# Design review: antibody Fv variants against an XRE-family transcriptional regulator

The target is Transcriptional regulator, XRE family, and the binder is an antibody Fv with a heavy and a light chain. Every structure and every binding effect below is computed, not measured. Residues are numbered sequentially along each chain as shown.

Target: MTKRVFEDIKAGLEEAIAIAQGDIGEARIHVPSSIDVRGLRKRLGLTQGQFADRYGFSIGAVRDWEQGRATPEGATRAFLLVIEREPEAVERALRAA

Starting binder: VH: QVQLQQSGPGLVKPSGTLSLTCAVSGASISSSYGWSWVRQSPGRGLEWIGGISDSGNINYSPSLKSRVTMSVDQPKNQFSLHLTSVTAADTAVYYCARLGGPGDYWGQGTLVTVSS VL: DIQLTQSPSSLSVSVGDRVTITCRASQAIDDQLAWYQQKPGKAPKLLLYAIDILKSGVPSRFSGSGSGTDFTLTISSLQPEDFATYYCQHRDNYYFFGGGTKVEIK

Modelled complex:
Amino acid sequence: MTKRVFEDIKAGLEEAIAIAQGDIGEARIHVPSSIDVRGLRKRLGLTQGQFADRYGFSIGAVRDWEQGRATPEGATRAFLLVIEREPEAVERALRAA
Amino acid sequence: QVQLQQSGPGLVKPSGTLSLTCAVSGASISSSYGWSWVRQSPGRGLEWIGGISDSGNINYSPSLKSRVTMSVDQPKNQFSLHLTSVTAADTAVYYCARLGGPGDYWGQGTLVTVSS
Amino acid sequence: DIQLTQSPSSLSVSVGDRVTITCRASQAIDDQLAWYQQKPGKAPKLLLYAIDILKSGVPSRFSGSGSGTDFTLTISSLQPEDFATYYCQHRDNYYFFGGGTKVEIK
Repeated sequence: MTKRVFEDIKAGLEEAIAIAQGDIGEARIHVPSSIDVRGLRKRLGLTQGQFADRYGFSIGAVRDWEQGRATPEGATRAFLLVIEREPEAVERALRAA
Repeated sequence: QVQLQQSGPGLVKPSGTLSLTCAVSGASISSSYGWSWVRQSPGRGLEWIGGISDSGNINYSPSLKSRVTMSVDQPKNQFSLHLTSVTAADTAVYYCARLGGPGDYWGQGTLVTVSS
Repeated sequence: DIQLTQSPSSLSVSVGDRVTITCRASQAIDDQLAWYQQKPGKAPKLLLYAIDILKSGVPSRFSGSGSGTDFTLTISSLQPEDFATYYCQHRDNYYFFGGGTKVEIK
């Protein structure tokens, strides 16, 4: 994960926390309203099974996200955003573990 | 930049074993990431022989599974093909490749002729 | 095993023609269908993946479409460098190719 991508995600989360606490009069948050999991997976050239296996998701979760039956939240959503911006870095980090 | 360099003999006797090696530079081989062997007989189409899945397993084409093995030499960053009991029908150009994902990488191709 | 049948096996066309090549799968597949171009004496090269996503550097005259069992490669206006053989490929645990379609000068 590059420093730029990590800093962007951190800033977005910090701004969301400030809004929830009522600290910002006008929001400058650039948090996507939803993640297009199917579009991300297609751009990576992976099947649902390959995507689940590579990134540690259950295939059921991937299927549910793509069909709109569930929405990625919390840490899972953050991880998907990191994958979207730095897929090669994520793969290198996961392979090294 | 990623490069795949093939090596191995271009002539194999009938009933012998065809053996080819693919040396990879510019990227590290991952056992879970699309490294494959593909062949093409003269005047015919492409035939996928086998490859390394994202789970690290090696999958083989069912039509060749009884005669084919693939292996990875991680220290040398190489992967290899062995096809046993060859006949004239196995005469083809053999390619190593990295397939899958948004791009592709191919070796230079090796014509292997099965002849006495 | 999923088998891919391409049609036609060959076609004769002129520069500027719209070319359509069909790939049919023996059973429904999701979206991991790729198209390759191969010229004589050369390794194949990827044109499209995931049905309709162009590989970087591929001209926009190439496009893909389809779902289920039926998939199409289209060349909107054939150029001289487009005379080649085209292959579809399904990507799952196996990376099977279709039989190929040779596009020749008329």

1. The first variant is built on the starting design, which serves as the parent sequence until a variant replaces it. It combines heavy S30D (CDR-H1), S55G (CDR-H2) and G101S (CDR-H3) with light A50E (CDR-L2). Heavy S30 lies near target R95, S55 has no steady contact, G101 shares a backbone-to-backbone hydrogen bond with target G45, and light A50 rests against target K42. Together the edits are expected to weaken binding strongly, so the parent sequence stays. No reliable pose emerges, and the four edits cannot be separated.

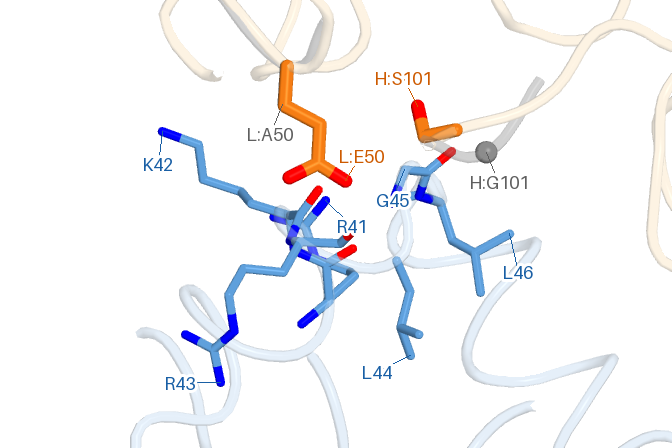
Light A50→E and heavy G101→S, laid onto the earlier pose, with the old side chains gray, the new ones orange and target residues R41, K42, R43, L44, G45 and L46 blue. Each close-up shows one of several predicted models, with close polar atoms joined by dashes; the text follows the consensus of the predictions, so the two can differ.

2. This variant changes only the light chain: D31Y (CDR-L1), I53R (CDR-L2), and R91F and Y95T (both CDR-L3). D31 forms salt bridges with target R38 and R41 and lies against K42; I53 packs against K42 and R43; R91 and Y95 sit at the edge, near T47 and Q50. As a result of the four edits, predicted affinity decreases sharply, and the parent sequence is kept. The model finds no dependable pose. Losing a negative charge and adding a positive one beside lysine and arginine probably hurts, though neither edit is isolated.

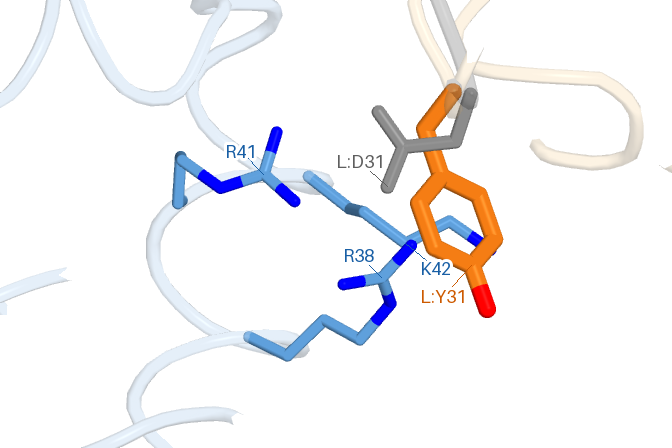
Light D31→Y, laid onto the earlier pose, beside target R38, R41 and K42.

3. Here a single edit, heavy S32→A in CDR-H1, replaces a small polar residue that only grazes target R95. Introducing S32→A into the binder is predicted to lower its affinity for the target, and the parent sequence stands. The alanine still sits near R95 and makes no firmer contact, so the listed contacts do not explain the drop.

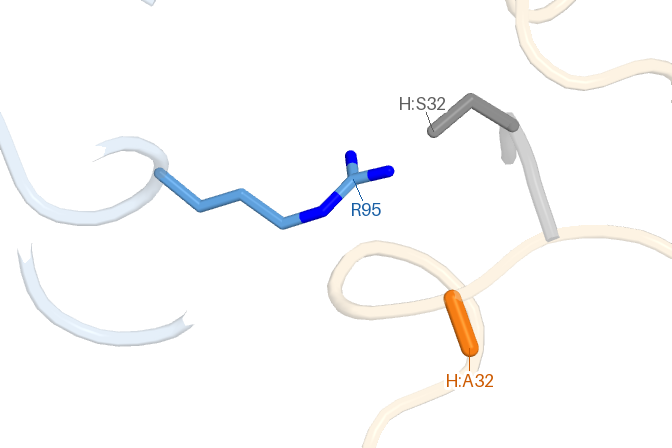
Heavy S32→A near target R95, with the old binder laid onto the new pose.

4. The edit is heavy D54→H, in CDR-H2, where the aspartate packs against target Q50. Outcome for D54→H: a binder likely looser than the parent sequence, which therefore remains. Histidine keeps the Q50 contact and adds hydrogen bonds, one to target D53 and one from its own backbone to R54. Elsewhere, though, light D30 gives up its salt bridges with target R38 and R41, and heavy G101 loses its bond to G45. The local gains probably do not repay those losses.

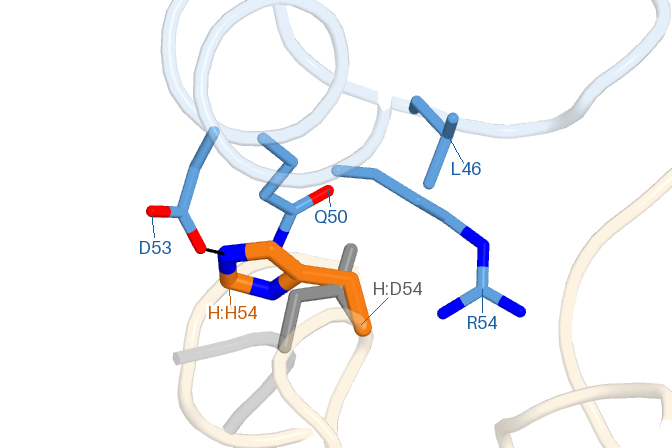
Heavy D54→H with target L46, Q50, D53 and R54.

5. The same position is tested with heavy D54→L, again replacing the aspartate that packs against target Q50. D54→L is expected to weaken binding by a large margin, leaving the parent sequence unchanged. The model no longer places the binder with confidence. Leucine swaps a charged side chain for a greasy one, which may suit this polar neighborhood poorly in this background.

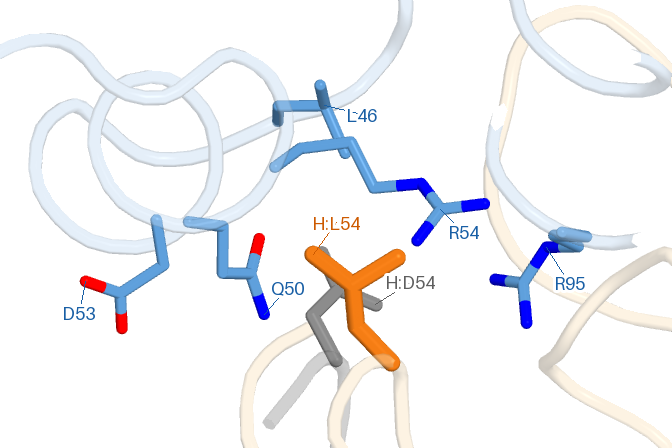
Heavy D54→L with target L46, Q50, D53, R54 and R95.

6. Four edits come together: heavy G101S and P102L in CDR-H3, and light Y49A (framework) and R91K (CDR-L3). G101 holds the backbone bond to target G45, and P102 lies near R43 and L44. The side chain of Y49 hydrogen-bonds to the backbone of R43 and packs on R43 and G45, while R91 skirts T47. As a result of this set, predicted affinity decreases greatly, and the parent sequence carries on. The pose is lost. Alanine cannot replace tyrosine's aromatic packing or its hydrogen bond, a plausible contributor but not an isolated one.

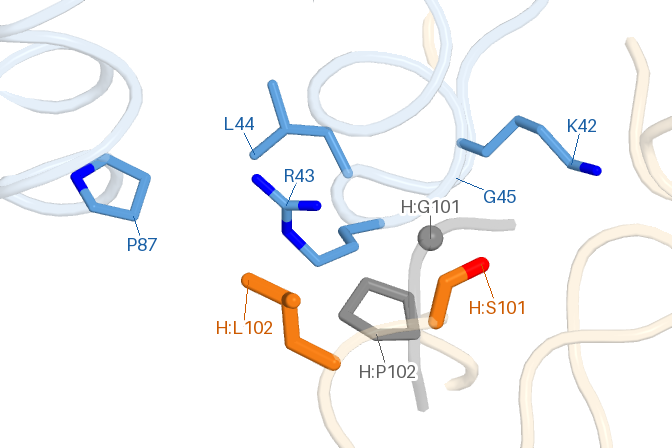
Heavy G101→S and P102→L with target K42, R43, L44, G45 and P87.

7. Light A50→L, in CDR-L2, enlarges a small side chain that rests on target K42. Introducing A50→L into the binder is predicted to lower its affinity for the target severely, so the parent sequence is retained. No trustworthy pose survives. The likely reason is size: leucine is much bulkier than alanine at a close contact.

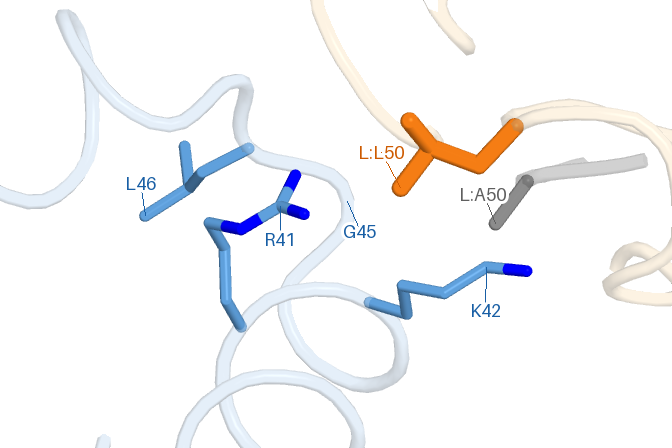
Light A50→L with target R41, K42, G45 and L46.

8. This variant joins heavy S30N and S32A (CDR-H1) with D54L and N59L (CDR-H2). S30 and S32 lie near target R95, D54 packs against Q50, and N59 has no steady contact. Outcome for the set: a binder likely tighter than the parent sequence, so all four edits are carried forward in a new parent. L54 still packs on Q50, and the backbone of A32 now hydrogen-bonds to R54, while Y33 loses its packing on R54. S32→A and D54→L were each predicted to hurt alone, so the gain seems to depend on the combination; no single edit earns the credit.

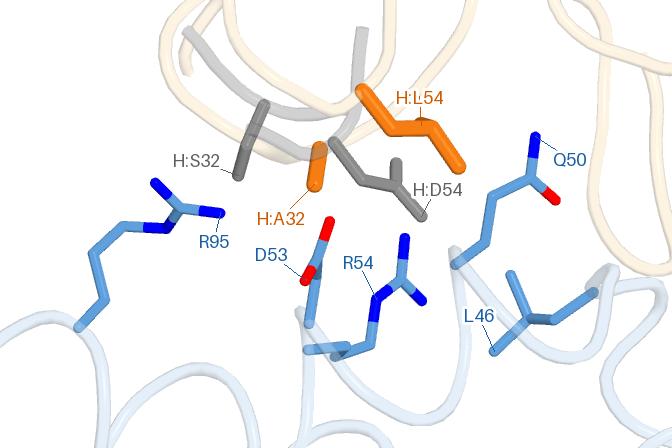
Heavy S32→A and D54→L with target L46, Q50, D53, R54 and R95.

9. On the new parent, heavy N30D and A32D (CDR-H1) are combined with light Q32D (CDR-L1) and I53Y (CDR-L2). N30 is near target R95, and the backbone of A32 bonds to R54. Light Q32 packs on G45, L46 and T47, its side chain hydrogen-bonding to the backbone of L46; I53 packs on K42 and R43. Together the edits are expected to weaken binding markedly, and the parent sequence stays. The pose cannot be trusted, and the contacts do not show which edit is to blame.

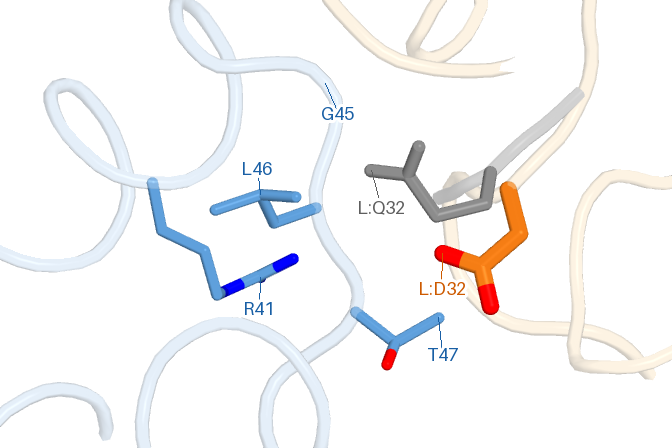
Light Q32→D, laid onto the earlier pose, with target R41, G45, L46 and T47.

10. Heavy G103→N, in CDR-H3, adds a polar side chain where glycine has no steady target contact. As a result of G103→N, predicted affinity increases, and the edit joins the parent sequence. N103 does not touch the target either, but heavy N30 now packs on R95. Any benefit is therefore probably indirect, and the contacts do not show how it arises.

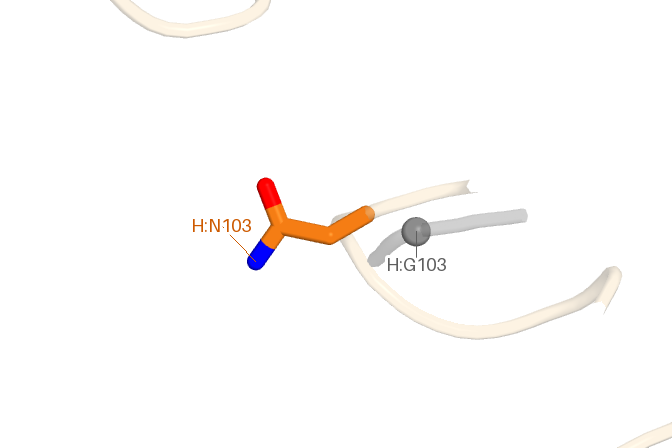
Heavy G103→N, with no target residue close enough to be drawn.

11. Four positions change: heavy N30S (CDR-H1), L54S (CDR-H2) and G100F (CDR-H3), and light Q32M (CDR-L1). N30 packs on target R95, L54 on Q50, and G100 on nothing steady; light Q32 packs on G45, L46 and T47 and bonds to the backbone of L46. Introducing these edits into the binder is predicted to lower its affinity for the target, so the parent sequence holds its place. F100 gains packing on L46, and S54 and M32 keep theirs. However, S30 loses R95, M32 loses the hydrogen bond, and the bonds from heavy A32 to R54 and Y33 to E88 disappear. New aromatic packing apparently does not offset the lost polar contacts.

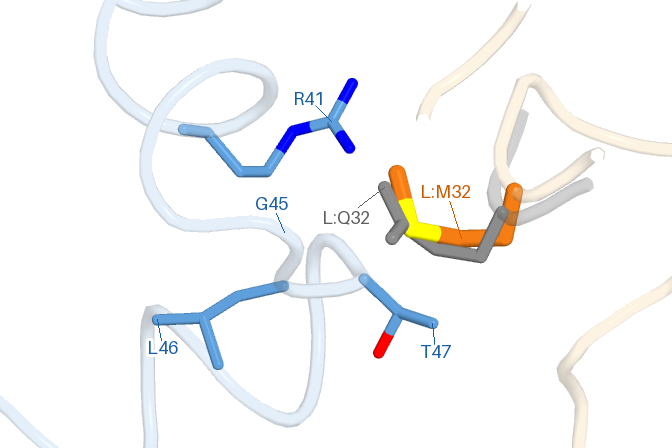
Light Q32→M with target R41, G45, L46 and T47.

12. The edit is heavy Y33→H in CDR-H1, where the tyrosine hydrogen-bonds to target E88. Outcome for Y33→H: a binder likely far looser than the parent sequence, which is kept. H33 merely approaches L46, Q50 and R54. Heavy P102 gains packing on L44, but N30 loses R95, A32 loses R54, and light A50 loses a backbone bond to K42. The smaller histidine probably cannot fill tyrosine's role.

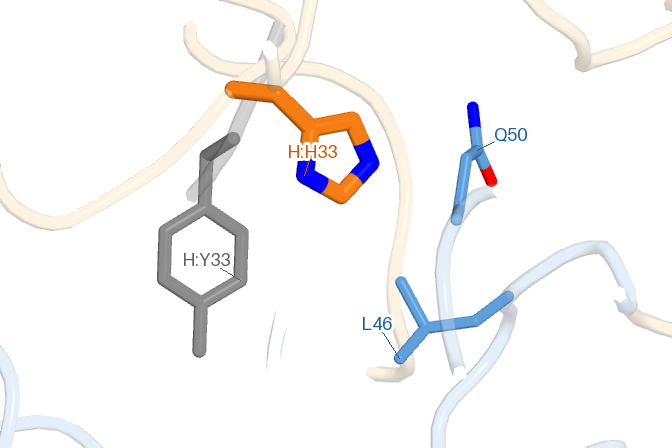
Heavy Y33→H with target L46 and Q50, the old binder laid onto the new pose.

13. Heavy Y33E (CDR-H1) is paired with light D31N (CDR-L1), A50D (CDR-L2) and D92E (CDR-L3). Y33 bonds to target E88; D31 forms a salt bridge with R41 and packs on K42; A50 packs on K42 and bonds to it through its backbone; D92 lies near Q50. Together the edits are expected to weaken binding heavily, and the parent sequence remains. No credible pose is found. Glutamate facing E88 sets like charges together, a likely but unisolated problem.

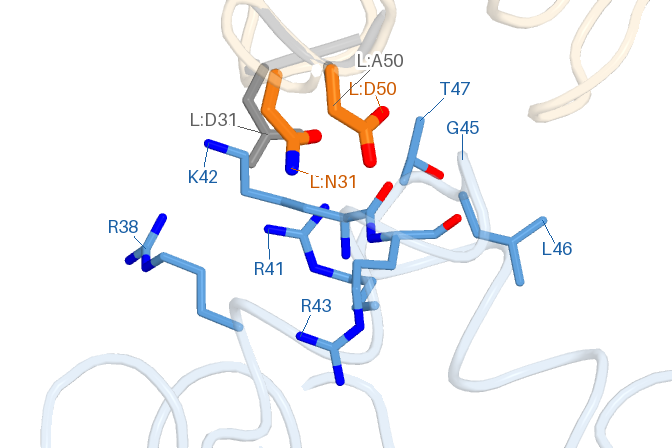
Light D31→N and A50→D, laid onto the earlier pose, with target R38, R41, K42, R43, G45, L46 and T47.

14. Heavy L54→S, in CDR-H2, shortens the leucine that packs on target Q50. As a result of L54→S, predicted affinity decreases substantially, and the parent sequence is unchanged. S54 still packs on Q50, and two contacts appear elsewhere: heavy S31 to R95 through its backbone, and light D31 to R38. Against these, N30, A32 and Y33 lose their contacts with R95, R54 and E88. The smaller, polar serine probably supports this part of the interface less well.

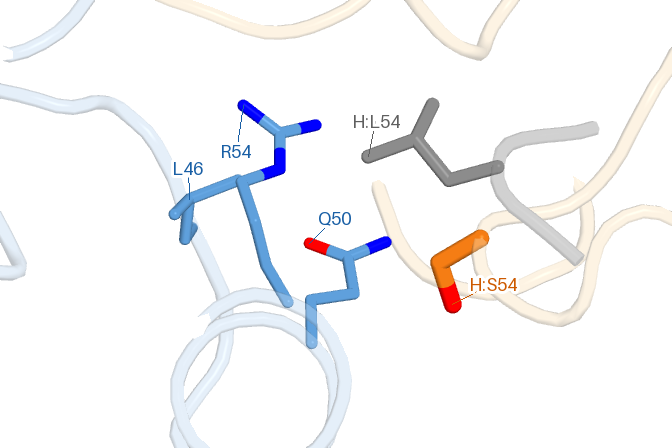
Heavy L54→S with target L46, Q50 and R54.

15. Light N93→D, in CDR-L3, puts a negative charge in place of a neutral side chain that lies close to target Q50 without firm contact. Introducing N93→D into the binder is predicted to raise its affinity for the target, and the edit enters the parent sequence. D93 sits near Q50 just as loosely, so the contacts leave the gain unexplained.

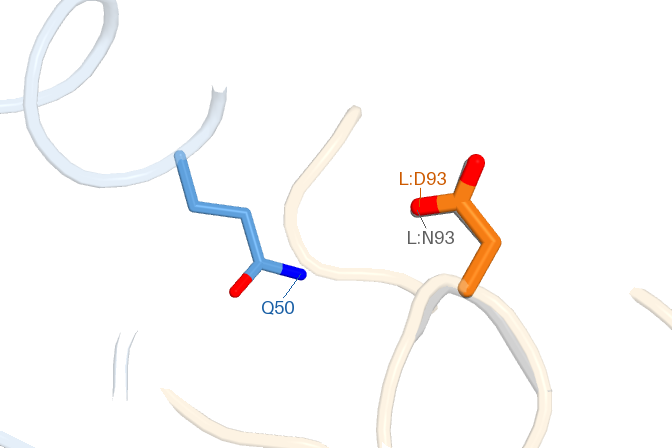
Light N93→D beside target Q50.

16. Light Q32→I, in CDR-L1, replaces the glutamine that packs on target G45, L46 and T47 and whose side chain bonds to the backbone of L46. Outcome for Q32→I: a binder likely looser than the parent sequence, which stays. I32 keeps all the packing but loses the hydrogen bond, as a side chain with no polar group must. That loss is the likely cause.

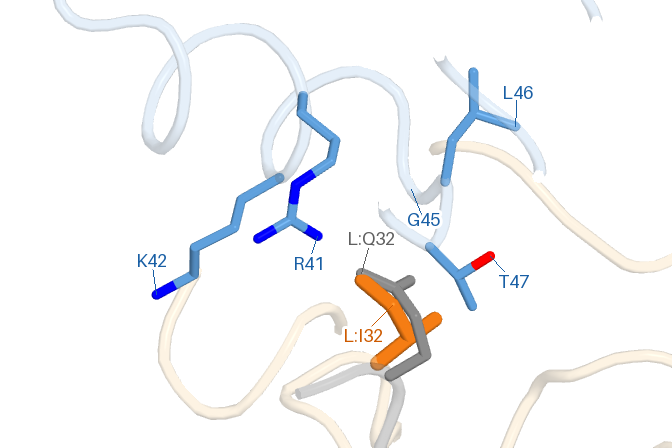
Light Q32→I with target R41, K42, G45, L46 and T47.

17. Heavy G101→D, in CDR-H3, adds a charged side chain where glycine lies close to target L44 and G45. G101→D is expected to weaken binding drastically, so the parent sequence is kept. The model cannot settle the complex. Glycine's lack of a side chain probably matters at this close approach.

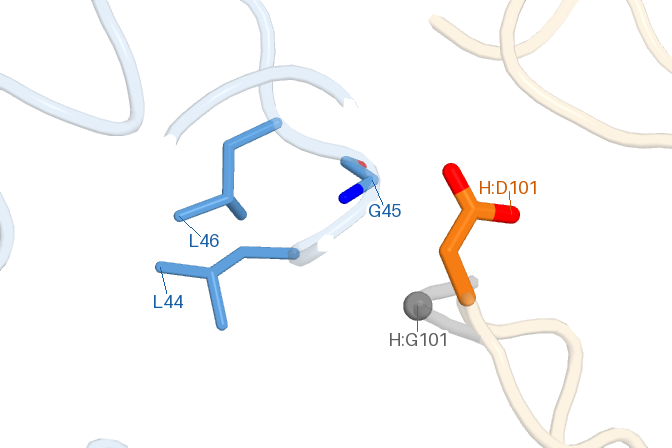
Heavy G101→D, laid onto the earlier pose, with target L44, G45 and L46.

18. Heavy L54R (CDR-H2) and G101E (CDR-H3) are combined with light A50T (CDR-L2) and D92E (CDR-L3). L54 packs on target Q50, G101 lies near L44 and G45, A50 packs on and bonds to K42, and D92 is near Q50. As a result of the set, predicted affinity decreases steeply, and the parent sequence stands. The pose is again unreliable. Larger side chains at G101 and A50 are plausible culprits, since single enlargements there also fared badly.

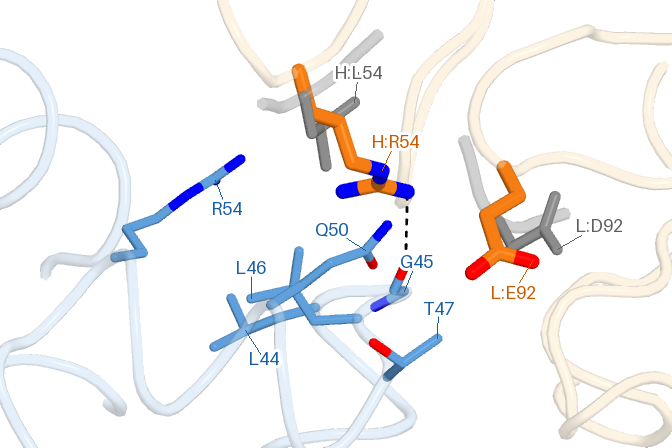
Heavy L54→R and light D92→E with target L44, G45, L46, T47, Q50 and R54.

The overall best is the variant of paragraph 15, carrying heavy S30N, S32A, D54L, N59L and G103N and light N93D. It is predicted to bind far more tightly than the starting design.

Final binder: VH: QVQLQQSGPGLVKPSGTLSLTCAVSGASINSAYGWSWVRQSPGRGLEWIGGISLSGNILYSPSLKSRVTMSVDQPKNQFSLHLTSVTAADTAVYYCARLGGPNDYWGQGTLVTVSS VL: DIQLTQSPSSLSVSVGDRVTITCRASQAIDDQLAWYQQKPGKAPKLLLYAIDILKSGVPSRFSGSGSGTDFTLTISSLQPEDFATYYCQHRDDYYFFGGGTKVEIK

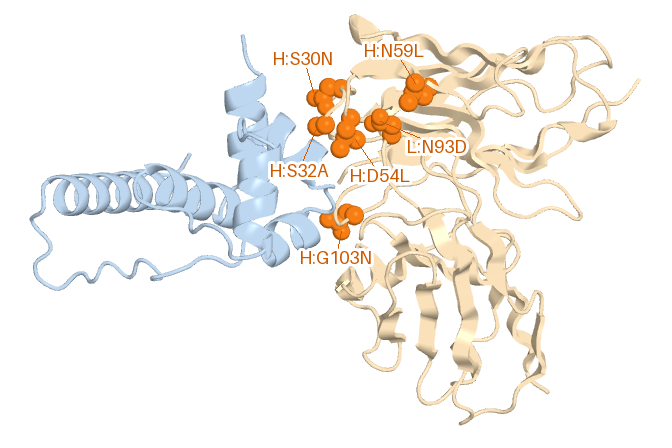
The whole final complex, target pale blue and binder pale orange, with side chains that differ from the start as orange spheres.

What this target wants, as far as the predictions favor anything, is a light chain that meets the basic stretch R41 to R43 and a heavy chain that reaches Q50, R54, E88 and R95. On the light chain, acidic D31 and D52 suit R41 and K42, although D52 was never varied and D31 only in groups. Position 32 favors glutamine, which both packs and hydrogen-bonds. Position 50 favors a small alanine, since every larger replacement fared badly, leucine even alone. Y49 and I53 supply packing worth keeping, though their edits were never isolated.

On the heavy chain, the predictions favor tyrosine at 33 and a bare glycine at 101. Leucine at 54 is favored only alongside its companion edits; alone in the starting design it looked harmful, so test such changes in context. N30 packs on R95 in the final model, but its own share is unproven. The gains from G103→N and N93→D came without firm new contacts of their own, so they are leads rather than rules. Avoid bulk at light 50 and heavy 101, and be wary of placing positive charge near K42 and R43 or negative charge near E88.